Researcher: The target is an internalin from a Porticoccaceae bacterium, possibly a single domain, and the design is an 81-residue minibinder.

Target sequence: MKLFTIGLTFLFLIGCERYQVTINERQIYAPEQLFTDYQIPDPGLNSCIKQAILDRSIKRAEGLRSINCSYAGISNLDGLKRFTGLTTINLANNNLTDIKALMFFGQLSRLDLSGNESVPCTDIEALRELLPSELVAPENCL

Starting binder: DERRERKEELVRQLTPEQREILERVRRRFERYVRNPEHEKLLDKIEEMIIIFLLDGDEDIEALINALFQRFKNFVEFQEQQ

A model of the two together, with the target as the first chain:
Amino acid sequence: MKLFTIGLTFLFLIGCERYQVTINERQIYAPEQLFTDYQIPDPGLNSCIKQAILDRSIKRAEGLRSINCSYAGISNLDGLKRFTGLTTINLANNNLTDIKALMFFGQLSRLDLSGNESVPCTDIEALRELLPSELVAPENCL
Amino acid sequence: DERRERKEELVRQLTPEQREILERVRRRFERYVRNPEHEKLLDKIEEMIIIFLLDGDEDIEALINALFQRFKNFVEFQEQQ
Repeated sequence: MKLFTIGLTFLFLIGCERYQVTINERQIYAPEQLFTDYQIPDPGLNSCIKQAILDRSIKRAEGLRSINCSYAGISNLDGLKRFTGLTTINLANNNLTDIKALMFFGQLSRLDLSGNESVPCTDIEALRELLPSELVAPENCL
Repeated sequence: DERRERKEELVRQLTPEQREILERVRRRFERYVRNPEHEKLLDKIEEMIIIFLLDGDEDIEALINALFQRFKNFVEFQEQQ
């Protein structure tokens, strides 16, 4: 009885470890490789970027191509330029004043800044001159 | 005219080190200039770089690389049309 019990426990531990490691290791490693090396002080922007990384399984900063952060209460774009691969940015209906970070996206083709009434229109025109594609400006800069 | 005078005034406010950055930018970008439209875009890019230099942004190299990518893509797209 005692040797049989010890032998059964040893086989159970080996089987569970092998079974558990194989299944859990493959699943855990895939989700755990999401890109996390960034700092975004604005809570609305941080939440939006975190969700976009999760939804698209982004593994590196350059892999994030598109974000929709409209209606997010965003006032500070610090940290956004970490994501140099962005081609589409929706920041409509936020509280932006400083948009200089948007110059750092060399691949940017679509940008929505509508509903950001406090952005200087001269800064909007500077972006328009350097963006070859679609810019939706705040209505007070039309 | 007014834009050139404004750009020249801004350049006077740069340190010698910052002016050397602009000279490096000019040399890098002008290799891709084919026509007056490209030169006009390069002038706008230089003005933007000057504004960022004067604001003291620490990521000036990242800005230059982003603007170079836009400039190169614009020239290459135009040549294929």

What is the site like?

Modeller: Target residues M103, F104, L130 and L131 offer a hydrophobic surface, with the charged K81, K100 and E129 around it and a loop running from F105 to L108. The binder presents M48 and F52 from helix 3, and L63 and A66 from helix 4. Its D55 and D59 form salt bridges with target K100 and K81, respectively. All structures and effects on binding here are computed, not measured in a laboratory.

Researcher: Taking swaps as binder positions, what does R70Q in helix 4 do?

Modeller: It is predicted to be severely damaging. R70 hydrogen-bonds to the backbone of target L102 and F105 and rests against G106 and L131. With glutamine, the model cannot place the binder reliably. Losing the arginine's contacts may be the cause in this particular sequence.

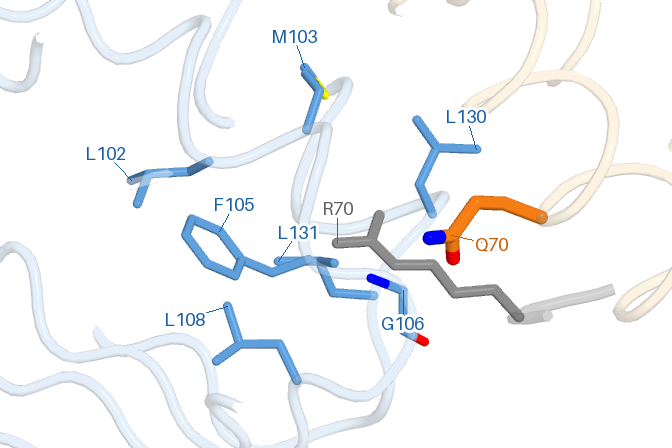
R70Q near target L102, F105 and G106, with the old side chain gray, the new one orange and target residues blue. The close-ups each come from a single predicted structure, whose polar contacts are dashed; the description keeps to bonds found in a majority of the models.

Researcher: And A62Q, in the same helix?

Modeller: Predicted binding is stronger. Alanine only touches target F104. Glutamine keeps that contact and hydrogen-bonds to the backbone of K81, so its longer, polar side chain probably adds an anchor. This candidate becomes the current lead.

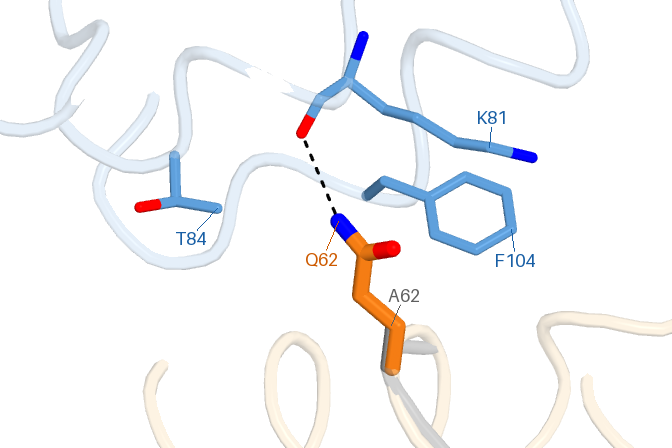
A62Q beside target K81, T84 and F104.

Researcher: What about D55E+Q62E+R70I+N73Y?

Modeller: That candidate is far less likely to bind, by the model, and is dropped. It alters the partner of target K100, the bond to K81 and the loop contacts of R70, while N73 only grazes G106. Isoleucine has no side-chain hydrogen-bond donor, but no dependable complex emerges to separate the effects.

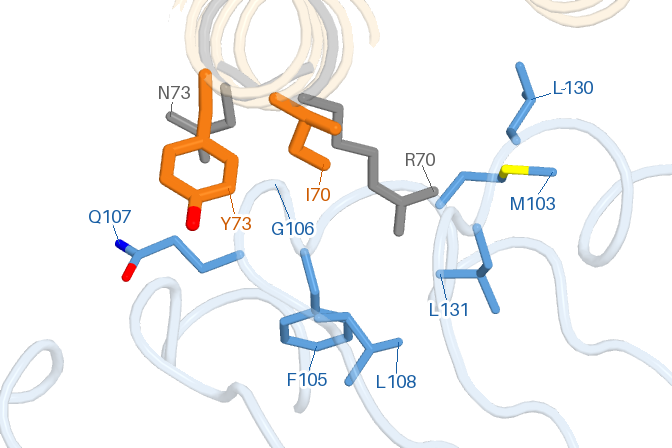
R70I and N73Y overlaid on the lead's pose, near target F105, G106 and Q107.

Researcher: Q62E by itself?

Modeller: It is computed to be strongly unfavorable. Glutamate still touches target F104 but loses the backbone bond to K81, and contacts shift around E129 and the loop. The likely explanation is that glutamine's amide can donate a hydrogen bond and a carboxylate cannot, even though a nearby lysine makes the charge look attractive.

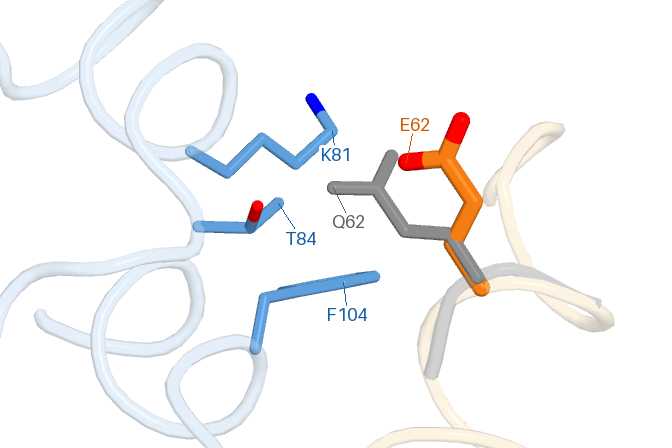
Q62E next to target K81, T84 and F104.

Researcher: How does R24E in helix 2 fare?

Modeller: It is predicted to be tolerated, with essentially no change. Neither residue keeps a lasting contact with the target, which presumably explains why reversing the charge matters so little. The current lead retains R24.

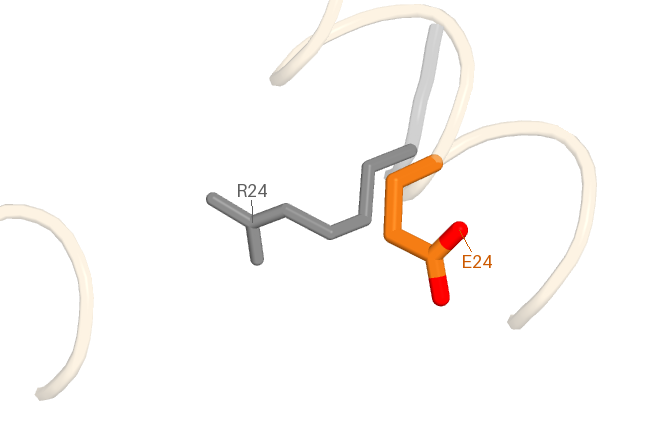
R24E, with no target residue close enough to draw.

Researcher: Consider I45Q+F52W+D59N+R70H.

Modeller: Predicted binding is much weaker, and the binder's placement becomes uncertain. In the current lead, F52 lies against target K100, M103 and F104, loop residue D59 pairs with K81, R70 bonds to the backbone and I45 skims L130. A bulkier ring, a lost charge or a shorter side chain at 70 could each contribute.

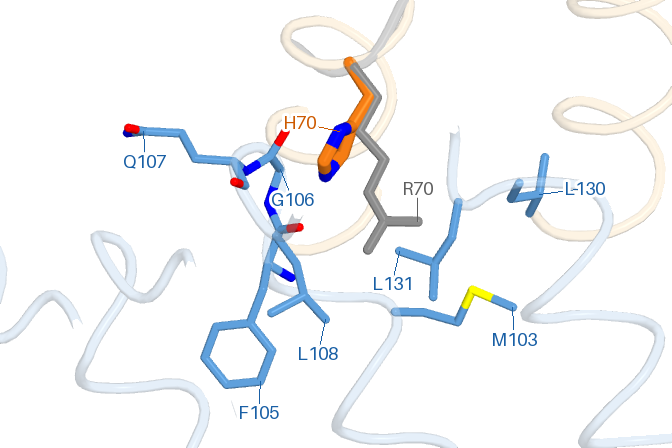
R70H overlaid on the lead's pose, near target F105, G106 and L130.

Researcher: What happens with R3L, in helix 1?

Modeller: The model makes it far less likely to bind. In the current lead, R3 forms a salt bridge with target E129, whereas leucine makes no steady contact. Binder K44 takes up a bridge to E129, and Q69 loses touch with Q107. The substitute bridge apparently does not make up the loss.

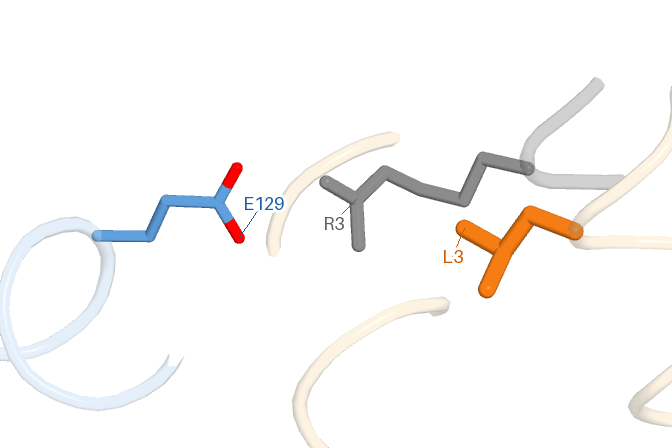
R3L and target E129.

Researcher: And K44A+D57Y+Q69L+R70K?

Modeller: The combination is computed to be unfavorable. A44 still touches target E129, and L69 still meets G106 and Q107. Y57 settles against K100 and F104, where aspartate only brushed K81 and F104. K70 contacts G106 and L131 but lacks arginine's backbone bonds. That loss may outweigh the added packing, though no swap is isolated.

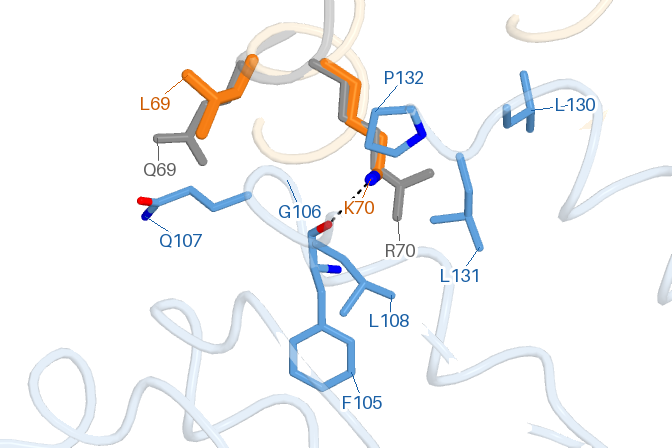
R70K and Q69L beside target G106, Q107 and L131.

Researcher: What does I45M do in helix 3?

Modeller: Predicted binding is about the same. Both hydrophobic side chains only graze target L130, suggesting a peripheral position. Binder R70 gains contact with L130 and loses its bond to L102. The current lead keeps isoleucine.

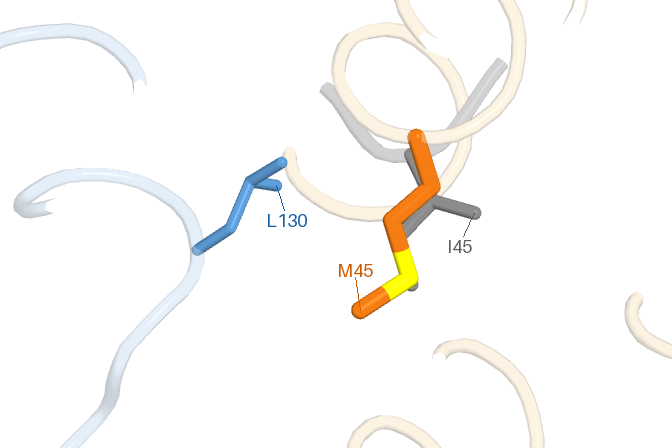
I45M near target L130.

Researcher: How about R70Y?

Modeller: It is predicted to be very damaging. Arginine's bonds to the backbone of target L102, F105 and L130 give way to no trustworthy arrangement at all. A rigid aromatic ring may be unable to present its hydroxyl to those backbone groups.

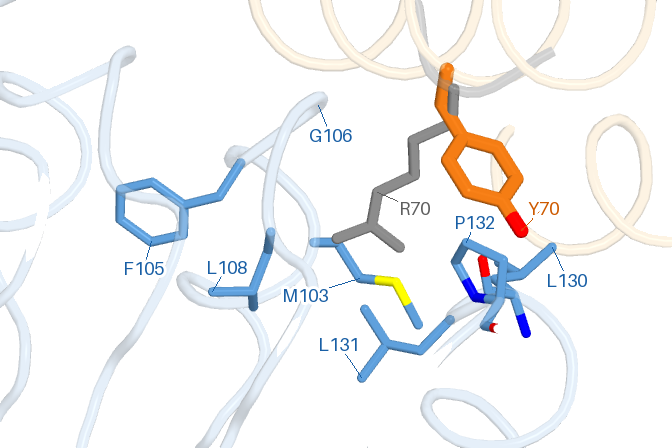
R70Y overlaid on the lead's pose, near target F105, G106 and L130.

Researcher: And L63I, in helix 4?

Modeller: This swap is computed to be highly unfavorable. L63 nestles against target M103 and F104, and with isoleucine the model finds no settled complex. The two are equal in size, but isoleucine branches closer to the backbone, so shape probably matters here beyond hydrophobicity.

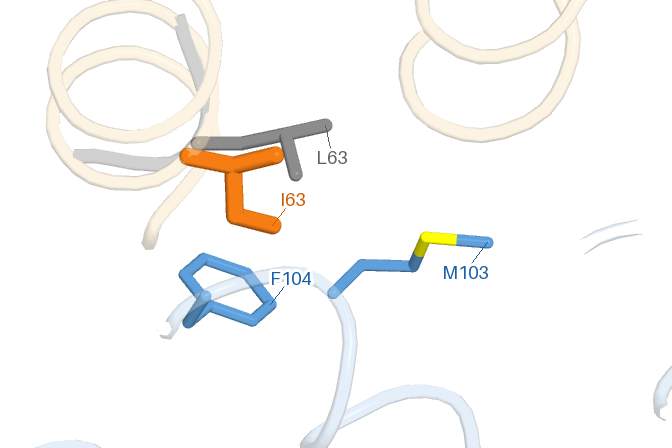
L63I overlaid on the lead's pose, beside target M103 and F104.

Researcher: What comes of Q13L+F52A+R70Q+N73K?

Modeller: It is much less likely to bind, by the model, with no reliable docking. Q13 has no steady target contact and N73 only a faint one. F52A removes the ring covering target K100, M103 and F104, a plausible cost, but R70 changes too, so the blame cannot be assigned.

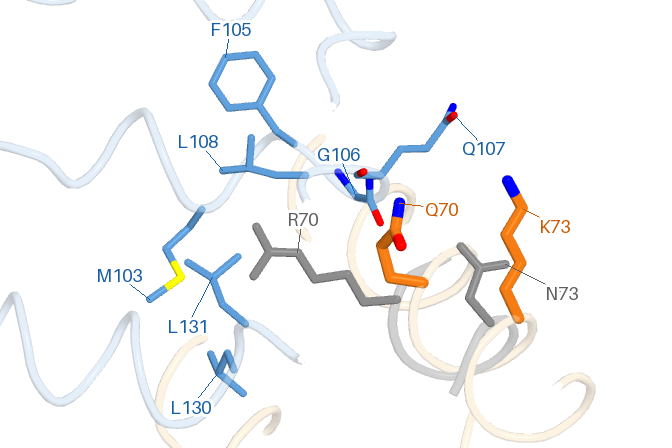
R70Q and N73K overlaid on the lead's pose, near target F105, G106 and Q107.

Researcher: What about L41R+D57E+A66K+N73Y?

Modeller: Predicted binding is far weaker, despite new contacts. R41 bonds to the backbone of target E129, and E57 bridges to K81. K66 still touches F104, while Y73 makes no lasting contact. Meanwhile, binder Q62 loses its bond to K81, M48 leaves L130, and R3 gives up its E129 bridge as K44 gains one. Lysine in alanine's small space might shift the binder, but that is inference.

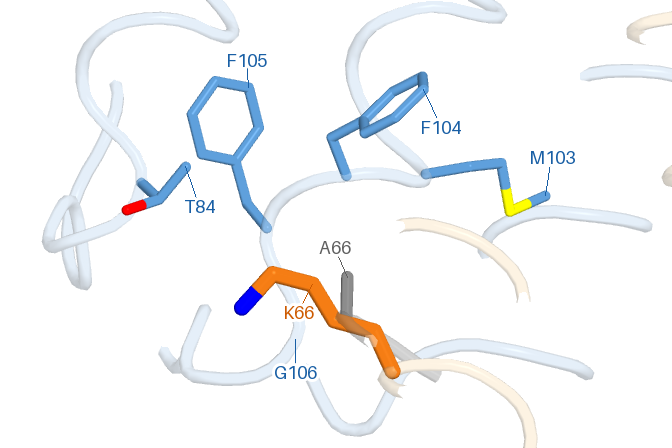
A66K beside target M103, F104 and F105.

Researcher: And A66N alone?

Modeller: It is predicted to be heavily damaging, leaving the binding position unresolved. A66 sits against target F104, and a larger, polar side chain probably fits poorly against that ring. The current lead still carries only A62Q.

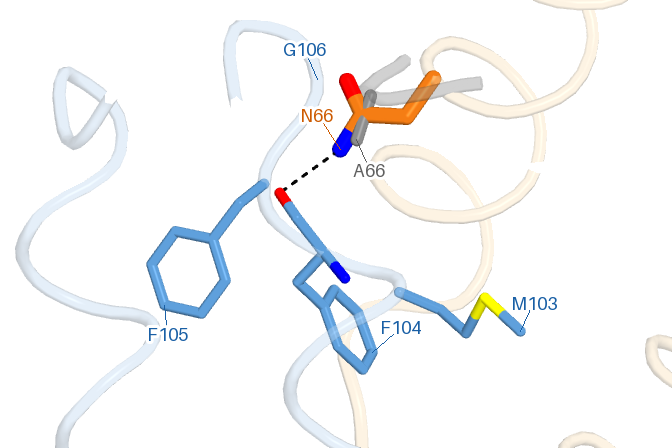
A66N overlaid on the lead's pose, near target M103 and F104.

Researcher: How does K40H+K44R+D55E+R70Q fare?

Modeller: It is computed to be favorable and becomes the current lead. Q70 hydrogen-bonds to the backbone of target F105, G106 and L108 and rests against G106, L131 and P132. R44 adds a salt bridge to E129, and binder L41 now meets L130. E55 gives up the K100 bridge, and position 40 remains without steady contact. Since R70Q alone is predicted to damage the starting design, its effect seems to depend on the surrounding sequence, and no single swap earns the credit.

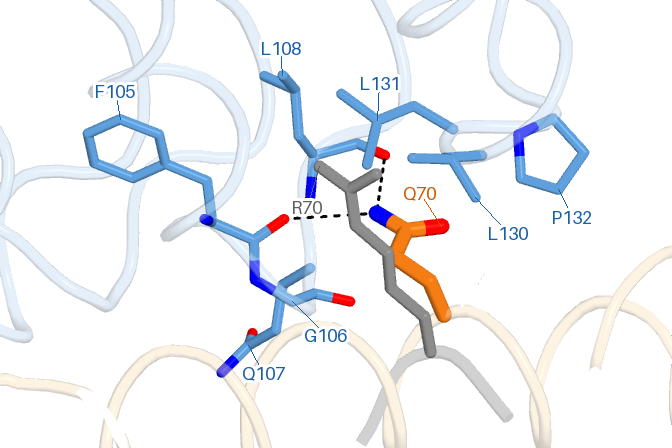
R70Q among target F105, G106, L108, L131 and P132.

Researcher: What does L41R+L63M+A66Y+Q69L do?

Modeller: Predicted binding is much weaker, and no credible complex forms. The original residues touch target L130, M103, F104 and G106. Tyrosine at 66 could crowd F104, and methionine may not reproduce leucine's fit at 63, though these effects are entangled.

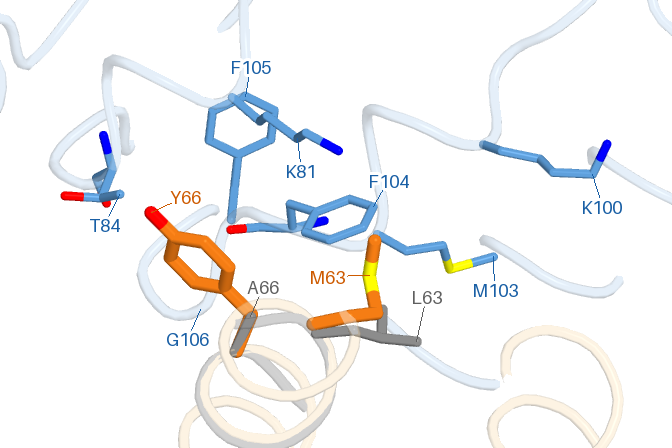
A66Y and L63M overlaid on the lead's pose, near target M103 and F104.

Researcher: And L41D+M48Q+F52Y+E55D?

Modeller: By the model, this candidate is far less likely to bind and has no dependable placement. L41, M48 and F52 together cover target L130, M103 and F104, while E55 hardly reaches K100. Making that hydrophobic face of helix 3 more polar is a likely cause.

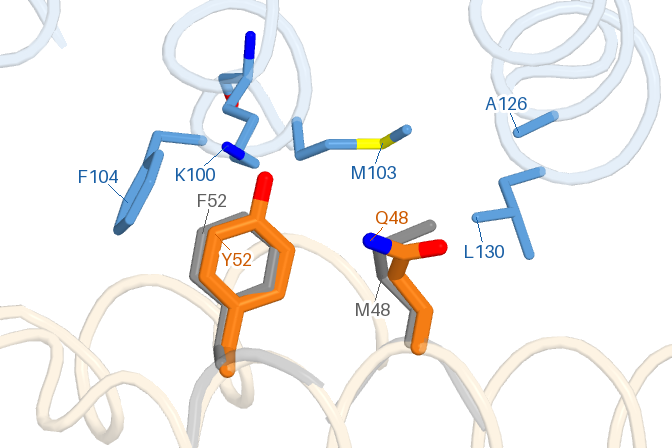
F52Y and M48Q overlaid on the lead's pose, near target M103, F104 and L130.

Researcher: What about D57E, in the loop between helices 3 and 4?

Modeller: It is predicted to be advantageous, and the current lead adopts it. Aspartate has no steady contact here. Glutamate, one carbon longer, forms a salt bridge with target K81 and leans against F104, so extra reach probably explains the gain. Its earlier appearance among other swaps conceals that value.

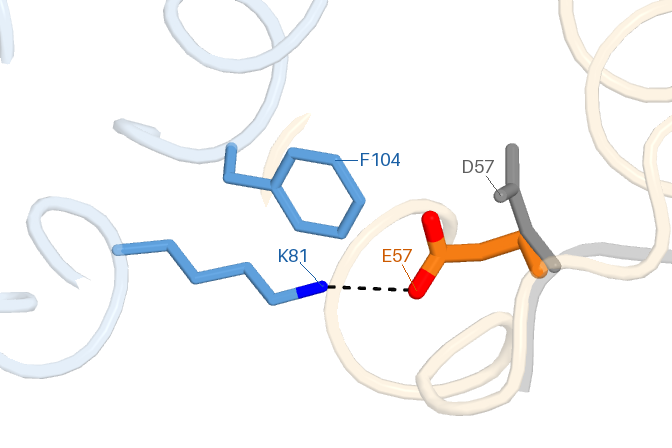
D57E beside target K81 and F104.

Researcher: Which design is best overall?

Modeller: The one carrying K40H+K44R+D55E+D57E+A62Q+R70Q. Its predicted binding is far stronger than the starting design's, and the modelled interface is confident.

Final binder: DERRERKEELVRQLTPEQREILERVRRRFERYVRNPEHEHLLDRIEEMIIIFLLEGEEDIEQLINALFQQFKNFVEFQEQQ

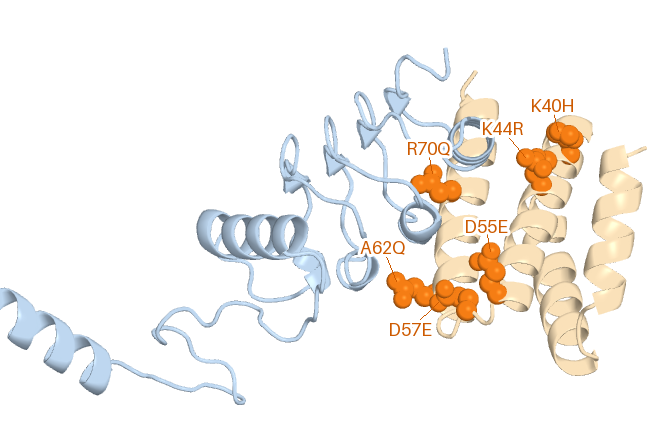
The final complex, with the target pale blue, the binder pale orange and side chains that differ from the start as orange spheres.

Researcher: So what does this target want from a binder?

Modeller: The predictions favor a closely fitted hydrophobic center: binder L41, M48, F52, L63 and a small A66 over target M103, F104 and L130, with F74 against P132. Around it, they favor acidic E57 and D59 at target K81, and a positive partner for E129, finally R44. Backbone hydrogen bonds come from glutamine at 62 and from position 70, where arginine serves early and glutamine suits the final sequence.

They disfavor isoleucine at 63, larger or polar residues at 66, glutamate at 62, tyrosine at 70 and leucine in place of R3. Combinations that shrink or add polarity to the hydrophobic face of helix 3 also fare poorly, so the predictions favor preserving that center and extending polar contacts at its rim.